# Tuning an antibody Fv against a cyclophilin-like protein

The target is a cyclophilin-like domain-containing protein from Pseudomonadota.

Target sequence: MKILFSFADQSFTATMDDTPSSRDLWDMLPLDLTAQDFSTNEKIATLPRKLSEEGAGPFTNPQPGDLCTYTPWGNLALFHAPYSYSPDLIRLGRLDGGVDPLRVRGTYPLHVSRLP

Starting Fv, numbered sequentially along each chain: VH: EVQLQESGPSLVKPSQTLSLTCSVTGDSVTRNDWSWIRKFPGNKLEYMGYIDYRGFTNYHPSLKSRISITRDTSKNQYYLQLNSVTTEDTATYYCASGLLEVWGAGTTVTVSS VL: DIVLTQSPATLSVTPGDSVSLSCRASQSVEEDLHWYQQKSHESPRLLIKYADELESGIPSRFSGSGSGTDFTLSINSVETEDFGMYFCQQTFNNSITFGGGTKLEIK

Computed backbone of the complex, before any changes:
Amino acid sequence: MKILFSFADQSFTATMDDTPSSRDLWDMLPLDLTAQDFSTNEKIATLPRKLSEEGAGPFTNPQPGDLCTYTPWGNLALFHAPYSYSPDLIRLGRLDGGVDPLRVRGTYPLHVSRLP
Amino acid sequence: EVQLQESGPSLVKPSQTLSLTCSVTGDSVTRNDWSWIRKFPGNKLEYMGYIDYRGFTNYHPSLKSRISITRDTSKNQYYLQLNSVTTEDTATYYCASGLLEVWGAGTTVTVSS
Amino acid sequence: DIVLTQSPATLSVTPGDSVSLSCRASQSVEEDLHWYQQKSHESPRLLIKYADELESGIPSRFSGSGSGTDFTLSINSVETEDFGMYFCQQTFNNSITFGGGTKLEIK
């Protein structure tokens, strides 16, 4: 599964893990969200609802470029710098082309779609 | 309006643990990142680390073996512990919000026998 | 570690002068460079974020420029309340360090 993100003048893709949470996001696409900067290490975008937590568990090796959902707020979290594992994060996949698109600061409309 | 106030001892003996509290009003410790910074004699600033909105920490590599930043969401406070202090840890300690937009007044800690 | 080198260490000026303070990074920090002022007996105050974004409430005589490794804080027509310490800080890739500071003092 691959998904396409578009905001501002940036376009980039992510490869999704094959998990119930990732499938739940896939099944909601396309989405029109709002991407905004949060902290020093991520972009966030609020989802219209929380994703399935079925079968979710700890993951290892958190890295820049991970695509997660933060369950207490129900948002996508796209990390562009080092971050720590949290039991409140579910990793959904990874960005394919590195993190540079995420470093464009600002609040923008975000379009998320399936990539055939 | 977000306000931060440091509290703790002004004097700590070498080899002991320095423990400071930052009391936060006007925001929740769960809705922002929260930092500790110190200023040495001679006007040098050092960024010590932060606890993020999820409760996870990022520390300056030079302090990683002896620093701990924690929070208590019910008291809306976050804390600094610095183990095994020496006279070189004598500084004014500040807590600060997010991208360091709001700073506490600072508290001076002397490490001396 | 990304080292920030500020120059000059001390800058002596007369009120009304325009000045520039330099911050040089040991490697590119893109635009993730911020400027702070600290006056005697006060906490640091954020002036400029992301190289050139003036923080709300900061007088327009302050401005920032640069990207990559070379950054400048400019003060157009220094006022008596501007004397004190100035620090740059980088936050690139969640690595956070301060420069050594520049003291702006009355001539």
């Amino acid at each position: 599964m691959k998904i396409l993100f578009s905001f501002a003048d940036q376009s980039f893709t992510a490869t999704m893990d094959d998990t119930p949470s990732s499938r739940d996001l896939w099944d909601m696409l396309p989405l029109d969200l709002t991407a905004q900067d949060f902290s020093t290490n991520e972009k966030i975008a609020t989802l219209p609802r929380k994703l399935s937590e079925e079968g979710a568990g700890p993951f290892t090796n958190p890295q820049p470029g991970d695509l997660c959902t933060y369950t207490p707020w129900g948002n996508l979290a796209l990390f562009h710098a080092p971050y720590s594992y949290s039991p409140d994060l579910i990793r959904l996949g990874r960005l394919d082309g590195g993190v540079d698109p995420l470093r464009v600061r600002g609040t923008y409309p975000l379009h998320v779609s399936r990539l055939p | 309006e977000v306000q931060l106030q440091e509290s703790g001892p002004s004097l700590v003996k070498p080899s002991q643990t320095l423990s400071l509290t930052c009391s936060v009003t006007g925001d929740s410790v769960t809705r922002n990142d929260w930092s500790w910074i110190r200023k040495f004699p001679g006007n040098k600033l050092e960024y010590m680390g932060y606890i993020d909105y999820r409760g996870f920490t990022n520390y300056h590599p030079s302090l990683k073996s002896r620093i701990s930043i924690t929070r208590d969401t019910s008291k809306n406070q976050y804390y600094l512990q610095l183990n095994s202090v020496t006279t070189e840890d004598t500084a004014t300690y500040y807590c600060a919000s997010g991208l360091l937009e709001v700073w506490g007044a600072g508290t001076t800690v002397t490490v001396s026998s | 570690d990304i080292v920030l080198t500020q120059s000059p260490a001390t800058l002596s000026v007369t009120p009304g002068d325009s000045v520039s303070l330099s911050c040089r990074a040991s490697q590119s920090v893109e635009e993730d460079l911020h400027w702070y002022q600290q006056k005697s007996h006060e906490s640091p105050r954020l002036l400029i974020k992301y190289a050139d974004e003036l923080e709300s409430g900061i007088p327009s005589r302050f401005s920032g420029s640069g990207s990559g490794t070379d950054f400048t804080l400019s003060i157009n027509s220094v006022e008596t309340e501007d004397f004190g310490m100035y620090f740059c800080q980088q936050t690139f890739n969640n690595s956070i360090t301060f420069g050594g500071g520049t003291k702006l003092e009355i001539k």

All structures and effects here come from comparing predicted complexes, not from measurement.

## Step 1

Heavy-chain F56S is paired with light-chain I96F. Phe56 lies against the target's Ser84, Tyr85 and Ser86, while Ile96 has no lasting contact.

The variant scores far above the start and becomes the incumbent. Ser56 hydrogen-bonds to the backbone of target Tyr85, and Phe96 meets target Thr40. The heavy-chain Thr57 backbone also bonds to target Ser84, and light-chain Glu31 pairs with target Arg105. A small polar residue may suit the loop's backbone while the ring fills a gap, but neither change is isolated.

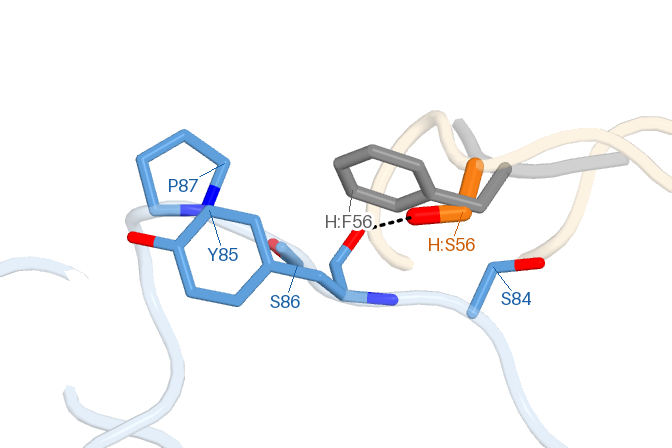
Heavy-chain F56S, with the old side chain gray, the new one orange and target Ser84 to Pro87 blue. These views use one predicted model apiece and draw its polar contacts as dashes; the text goes by what most predictions agree on, which may be fewer bonds.

## Step 2

Heavy-chain N58Y joins light-chain N94D/F96I. Asn58 has no stable partner, Asn94 hydrogen-bonds to target Thr40 and the Pro82 backbone, and Phe96 touches Thr40.

The predicted effect is strongly negative. Tyr58 and Ile96 make no lasting contact, and Asp94 merely rests against Pro82. Heavy-chain Arg54 loses its bond to target Ser84, and light-chain Glu31 its salt bridge. Stripping contacts from Thr40 probably matters, as may aspartate's inability to donate a hydrogen bond.

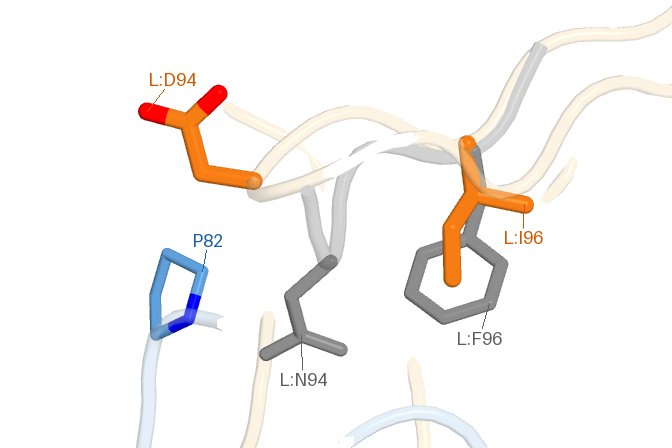
Light-chain N94D/F96I near target Pro82, with the old binder laid onto the new pose.

## Step 3

Heavy-chain D33E lengthens a residue hydrogen-bonded to target Ser39, and light-chain D32A removes an acid paired with target Arg103.

The pair is predicted to be highly deleterious. The model cannot place the variant reliably, so its contacts are unknown. A lost salt bridge and a poorer fit at Ser39 are both plausible causes.

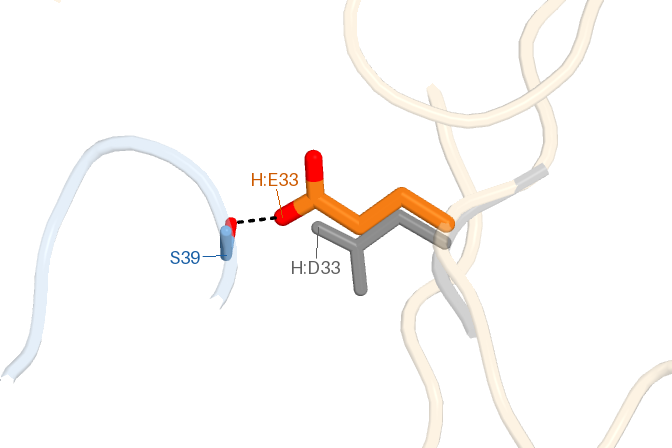
Heavy-chain D33E beside target Ser39.

## Step 4

Heavy-chain Y53W/S56W enlarges two side chains in CDR-H2. Tyr53 sits among target Phe38, Glu42, Tyr70 and Trp73, hydrogen-bonding to Glu42, while Ser56 bonds to the target's Tyr85 backbone.

This variant scores far below the incumbent and has no dependable pose. Crowding by either tryptophan is a reasonable guess.

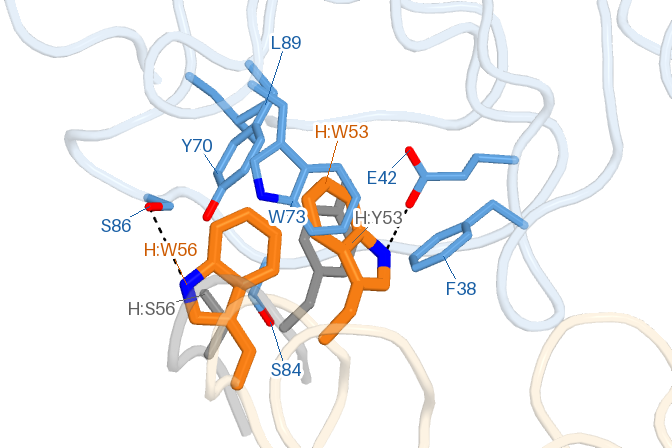
Heavy-chain Y53W/S56W with target Phe38, Glu42, Tyr70, Trp73, Ser84 and Ser86.

## Step 5

Heavy-chain R31W/R54F exchanges two arginines for aromatics. Arg31 grazes target Phe38 and Trp73. Arg54 forms a salt bridge with target Glu42, bonds to the Ser84 backbone and lies along Tyr70, Phe79, Ser86 and Leu89.

The exchange is computed to be very unfavorable. Trp31 meets Trp73, and Phe54 keeps the packing without the polar bonds. Light-chain Glu31 also loses its salt bridge. Packing alone seems a poor substitute for arginine's charged head, though Trp31 may share the blame.

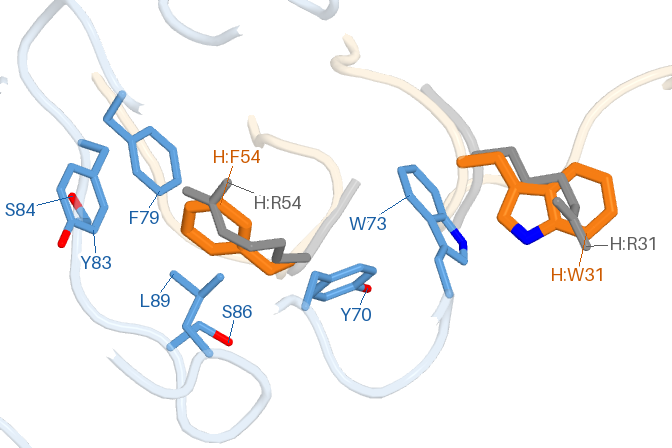
Heavy-chain R31W/R54F among target Tyr70, Trp73, Phe79, Ser84, Ser86 and Leu89.

## Step 6

Light-chain D32G/F96I alters the acid paired with target Arg103 and the ring against target Thr40.

By the model, the variant is much less likely to bind, and its placement is uncertain. As in steps 2 and 3, giving up these contacts appears costly, although their shares cannot be separated.

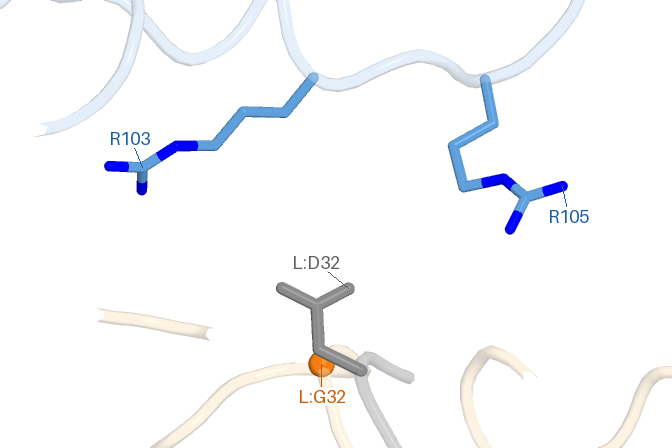
Light-chain D32G near target Arg103 and Arg105.

## Step 7

In heavy-chain Y50L/Y53P, two tyrosines are replaced. Tyr50 only brushes target Asn41, whereas Tyr53 contacts target Phe38, Glu42, Tyr70 and Trp73.

The pair is predicted to be roughly neutral, and the incumbent stays. Leu50 has no steady partner, and Pro53 retains only Phe38 and Trp73. Heavy-chain Arg54 and Thr57 lose their bonds to target Ser84. The contacts do not explain this tolerance, but it suggests that Tyr53's bond to Glu42 is dispensable here.

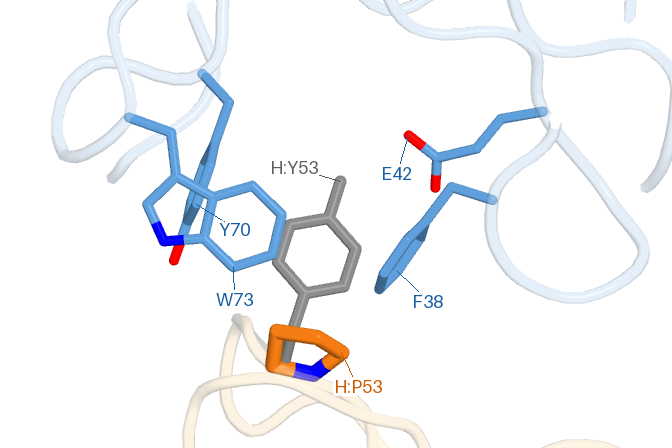
Heavy-chain Y53P facing target Phe38, Glu42, Tyr70 and Trp73.

## Step 8

Light-chain Y50E/N93K introduces charges where Tyr50 leans on target Arg105 and Asn93 on target Pro82.

The predicted effect is sharply negative, and no trustworthy pose emerges. Glutamate may fail to replace the flat surface that tyrosine offers an arginine, or lysine may fit poorly beside the proline.

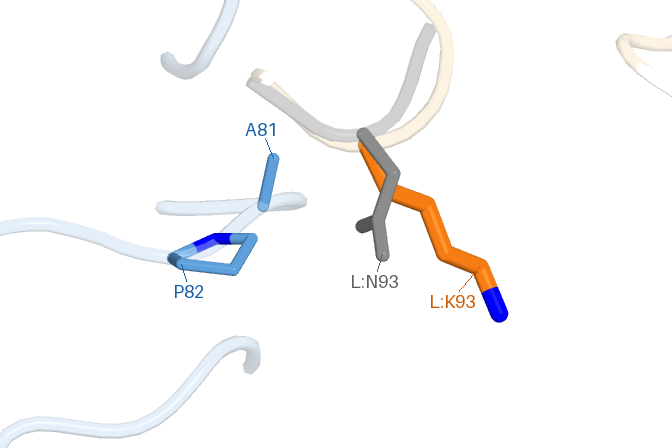
Light-chain N93K beside target Ala81 and Pro82.

## Step 9

Heavy-chain D52N accompanies light-chain E30L. Asp52 makes no persistent contact, and Glu30 forms a salt bridge with target Arg103.

The combination is predicted to be beneficial, and both changes enter the incumbent. Asn52 stays unengaged, while Leu30 lies along Arg103. Light-chain Tyr50 gains a hydrogen bond to target Arg105, although light-chain Glu31 loses its salt bridge, light-chain Asn94 its bond to target Thr40, and heavy-chain Thr57 its bond to target Ser84.

Leucine may suit arginine's aliphatic stem. It may also relieve repulsion, since Glu30 sits near target Asp100 in the starting design. A contribution from Asn52 remains possible.

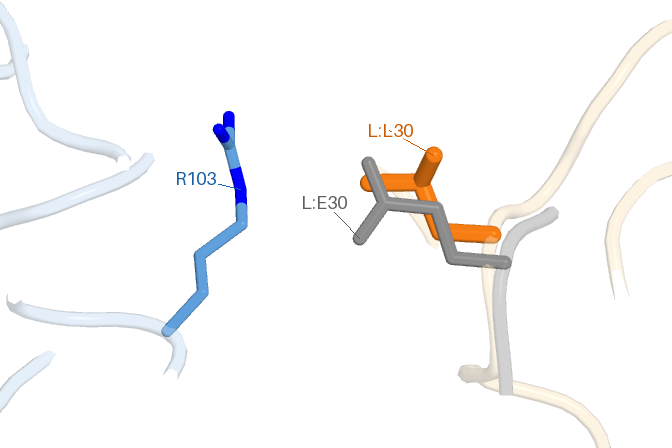
Light-chain E30L next to target Arg103.

## Step 10

Heavy-chain Y53D/R54N comes with light-chain Y50D. Tyr53 occupies the target's aromatic patch, Arg54 reaches target Tyr70, Ser84, Ser86 and Leu89, and both engage Glu42. Tyr50 touches and hydrogen-bonds to target Arg105.

The result scores far below the incumbent, without a reliable pose. Three short polar side chains probably cannot cover the surface that the larger ones do, and Asp53 could repel Glu42.

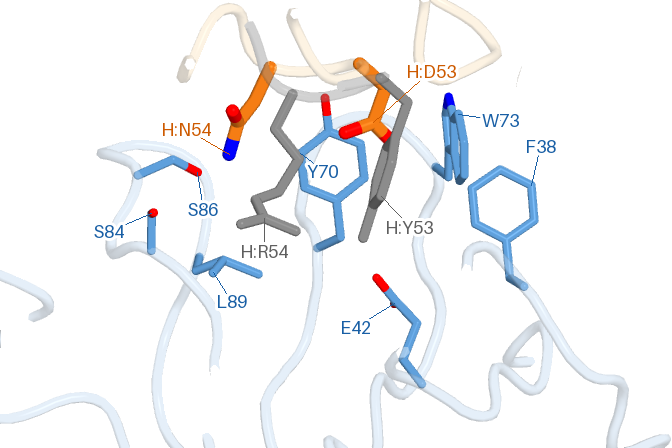
Heavy-chain Y53D/R54N laid onto the earlier pose, near target Phe38, Glu42, Tyr70, Trp73 and Ser84.

## Step 11

Heavy-chain Y53P is combined with light-chain Y50R/F96L. The outgoing rings contact the target's aromatic patch, Arg105 and Thr40, respectively.

These changes are computed to be strongly unfavorable, and the model settles on no clear arrangement. Because Pro53 is tolerated in step 7, albeit in another background, suspicion falls on the light chain. Arg50 may repel Arg105, and Leu96 may fall short of Thr40.

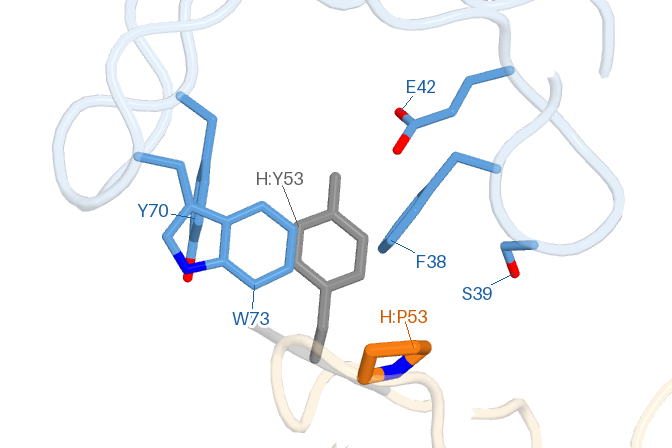
Heavy-chain Y53P with target Phe38, Ser39, Glu42, Tyr70 and Trp73.

## Step 12

Heavy-chain Y53F removes the hydroxyl bonded to target Glu42, and light-chain E53D shortens an acid paired with target Arg105.

The model makes this variant far less likely to bind. Phe53 keeps the ring contacts without the hydrogen bond, and Asp53 loses its partner. Light-chain Leu30 leaves target Arg103, and light-chain Tyr50 no longer bonds to Arg105. Since step 7 tolerates losing the hydroxyl, the shortened acid is the likelier cause.

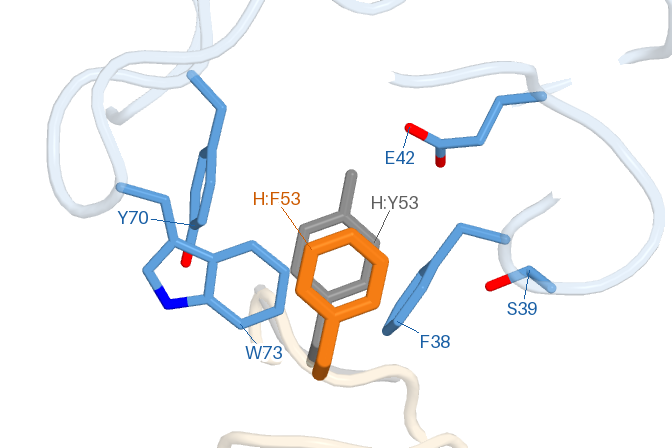
Heavy-chain Y53F amid target Phe38, Ser39, Glu42, Tyr70 and Trp73.

## Step 13

Heavy-chain E101D and light-chain E31D/T91D introduce three aspartates. Neither glutamate has a steady contact in the incumbent, and Thr91 touches target Thr40.

The predicted effect is positive, and all three changes are carried forward. Asp31 forms a salt bridge with target Arg105, Asp91 stays against Thr40, and Asp101 has no partner. Light-chain Asp32 now also pairs with Arg105, though light-chain Tyr50 loses its hydrogen bond there. Heavy-chain Leu99 meets target Ser39, and light-chain Phe92 meets target Arg103. Better charge pairing around Arg105 is a plausible reason, but the credit belongs to the set.

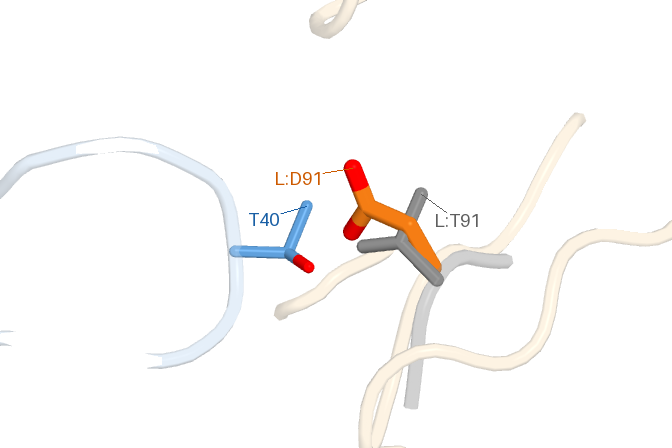
Light-chain T91D beside target Thr40.

## Step 14

Heavy-chain L99I and light-chain F92L reshape the side chains resting on target Ser39 and Arg103, respectively.

The variant scores below the incumbent. Each new residue only skims its partner, which suggests that shape and reach matter here as well as hydrophobicity.

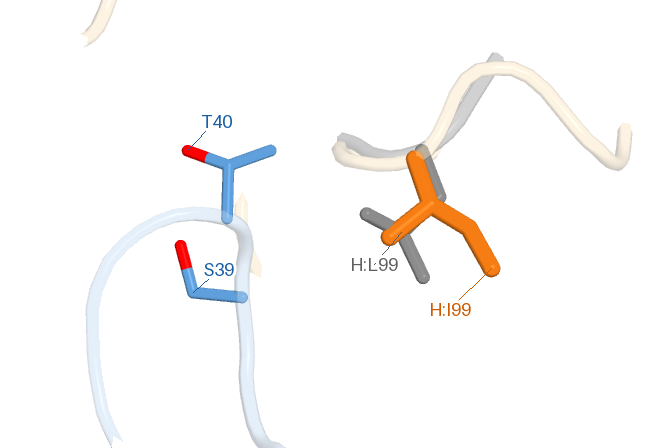
Heavy-chain L99I near target Ser39 and Thr40.

## Step 15

Heavy-chain Y53V/L99Q replaces the tyrosine in the target's aromatic patch and the leucine against target Ser39.

The pair is predicted to be severely deleterious, leaving the pose unresolved. Valine may fit the patch badly, but proline's tolerance argues against small size as the whole explanation. Polar glutamine may also be a poor substitute for leucine.

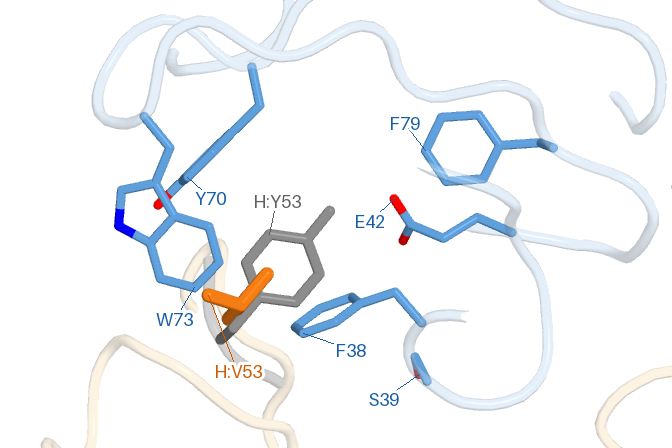
Heavy-chain Y53V with target Phe38, Glu42, Tyr70, Trp73 and Phe79.

## Step 16

Heavy-chain D33S is paired with light-chain F92Y. Asp33 hydrogen-bonds to target Ser39, and Phe92 lies against target Arg103.

The outcome is computed to be very unfavorable, with no pose firm enough to interpret. Together with step 3, this hints that Ser39 suits aspartate's particular reach, although the added hydroxyl of Tyr92 could also interfere.

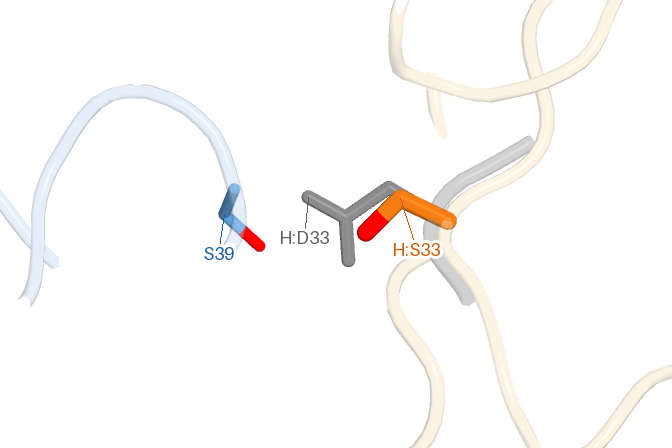
Heavy-chain D33S laid onto the earlier pose, beside target Ser39.

## What the target wants

The best design is the incumbent from step 13, carrying heavy-chain D52N/F56S/E101D and light-chain E30L/E31D/T91D/I96F. It scores far above the start, and its interface is predicted with confidence.

Final sequence: VH: EVQLQESGPSLVKPSQTLSLTCSVTGDSVTRNDWSWIRKFPGNKLEYMGYINYRGSTNYHPSLKSRISITRDTSKNQYYLQLNSVTTEDTATYYCASGLLDVWGAGTTVTVSS VL: DIVLTQSPATLSVTPGDSVSLSCRASQSVLDDLHWYQQKSHESPRLLIKYADELESGIPSRFSGSGSGTDFTLSINSVETEDFGMYFCQQDFNNSFTFGGGTKLEIK

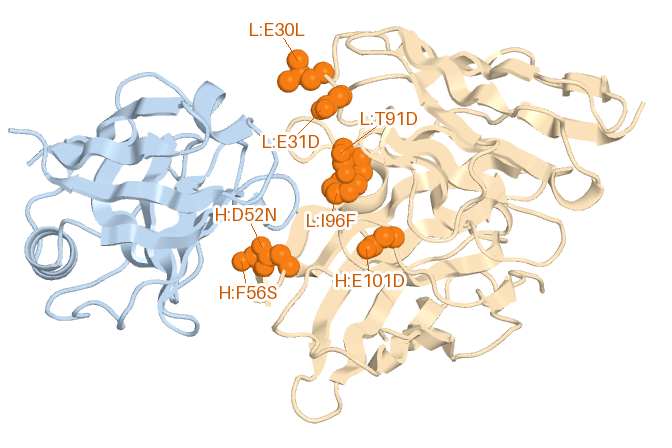
The final complex, with the target pale blue, the binder pale orange and side chains that differ from the start as orange spheres.

Because every step combines changes, preferences at single positions are inferences. On the heavy chain, the predictions favor Arg54 for both packing and polar bonds around target Glu42 and Ser84, a small polar Ser56 at the target's Tyr85 backbone, and Asp33 and Leu99 at target Ser39. Tyr53 covers the aromatic patch, although proline is tolerated alongside heavy-chain Leu50.

On the light chain, they favor surrounding target Arg103 and Arg105 with both acids and packing surfaces: Asp31 and Asp32 with Leu30, Tyr50 and Phe92, while leaving Glu53 unshortened. Aromatic Phe96 and the amide of Asn94 serve target Thr40, with Asn94 also reaching the Pro82 backbone.

The predictions disfavor variants that remove light-chain Asp32 or Phe96, put either charge at light-chain position 50, replace heavy-chain Asp33 or Arg54, or place tryptophans at both heavy-chain positions 53 and 56. Even conservative exchanges can be costly in the model when a side chain no longer reaches its partner.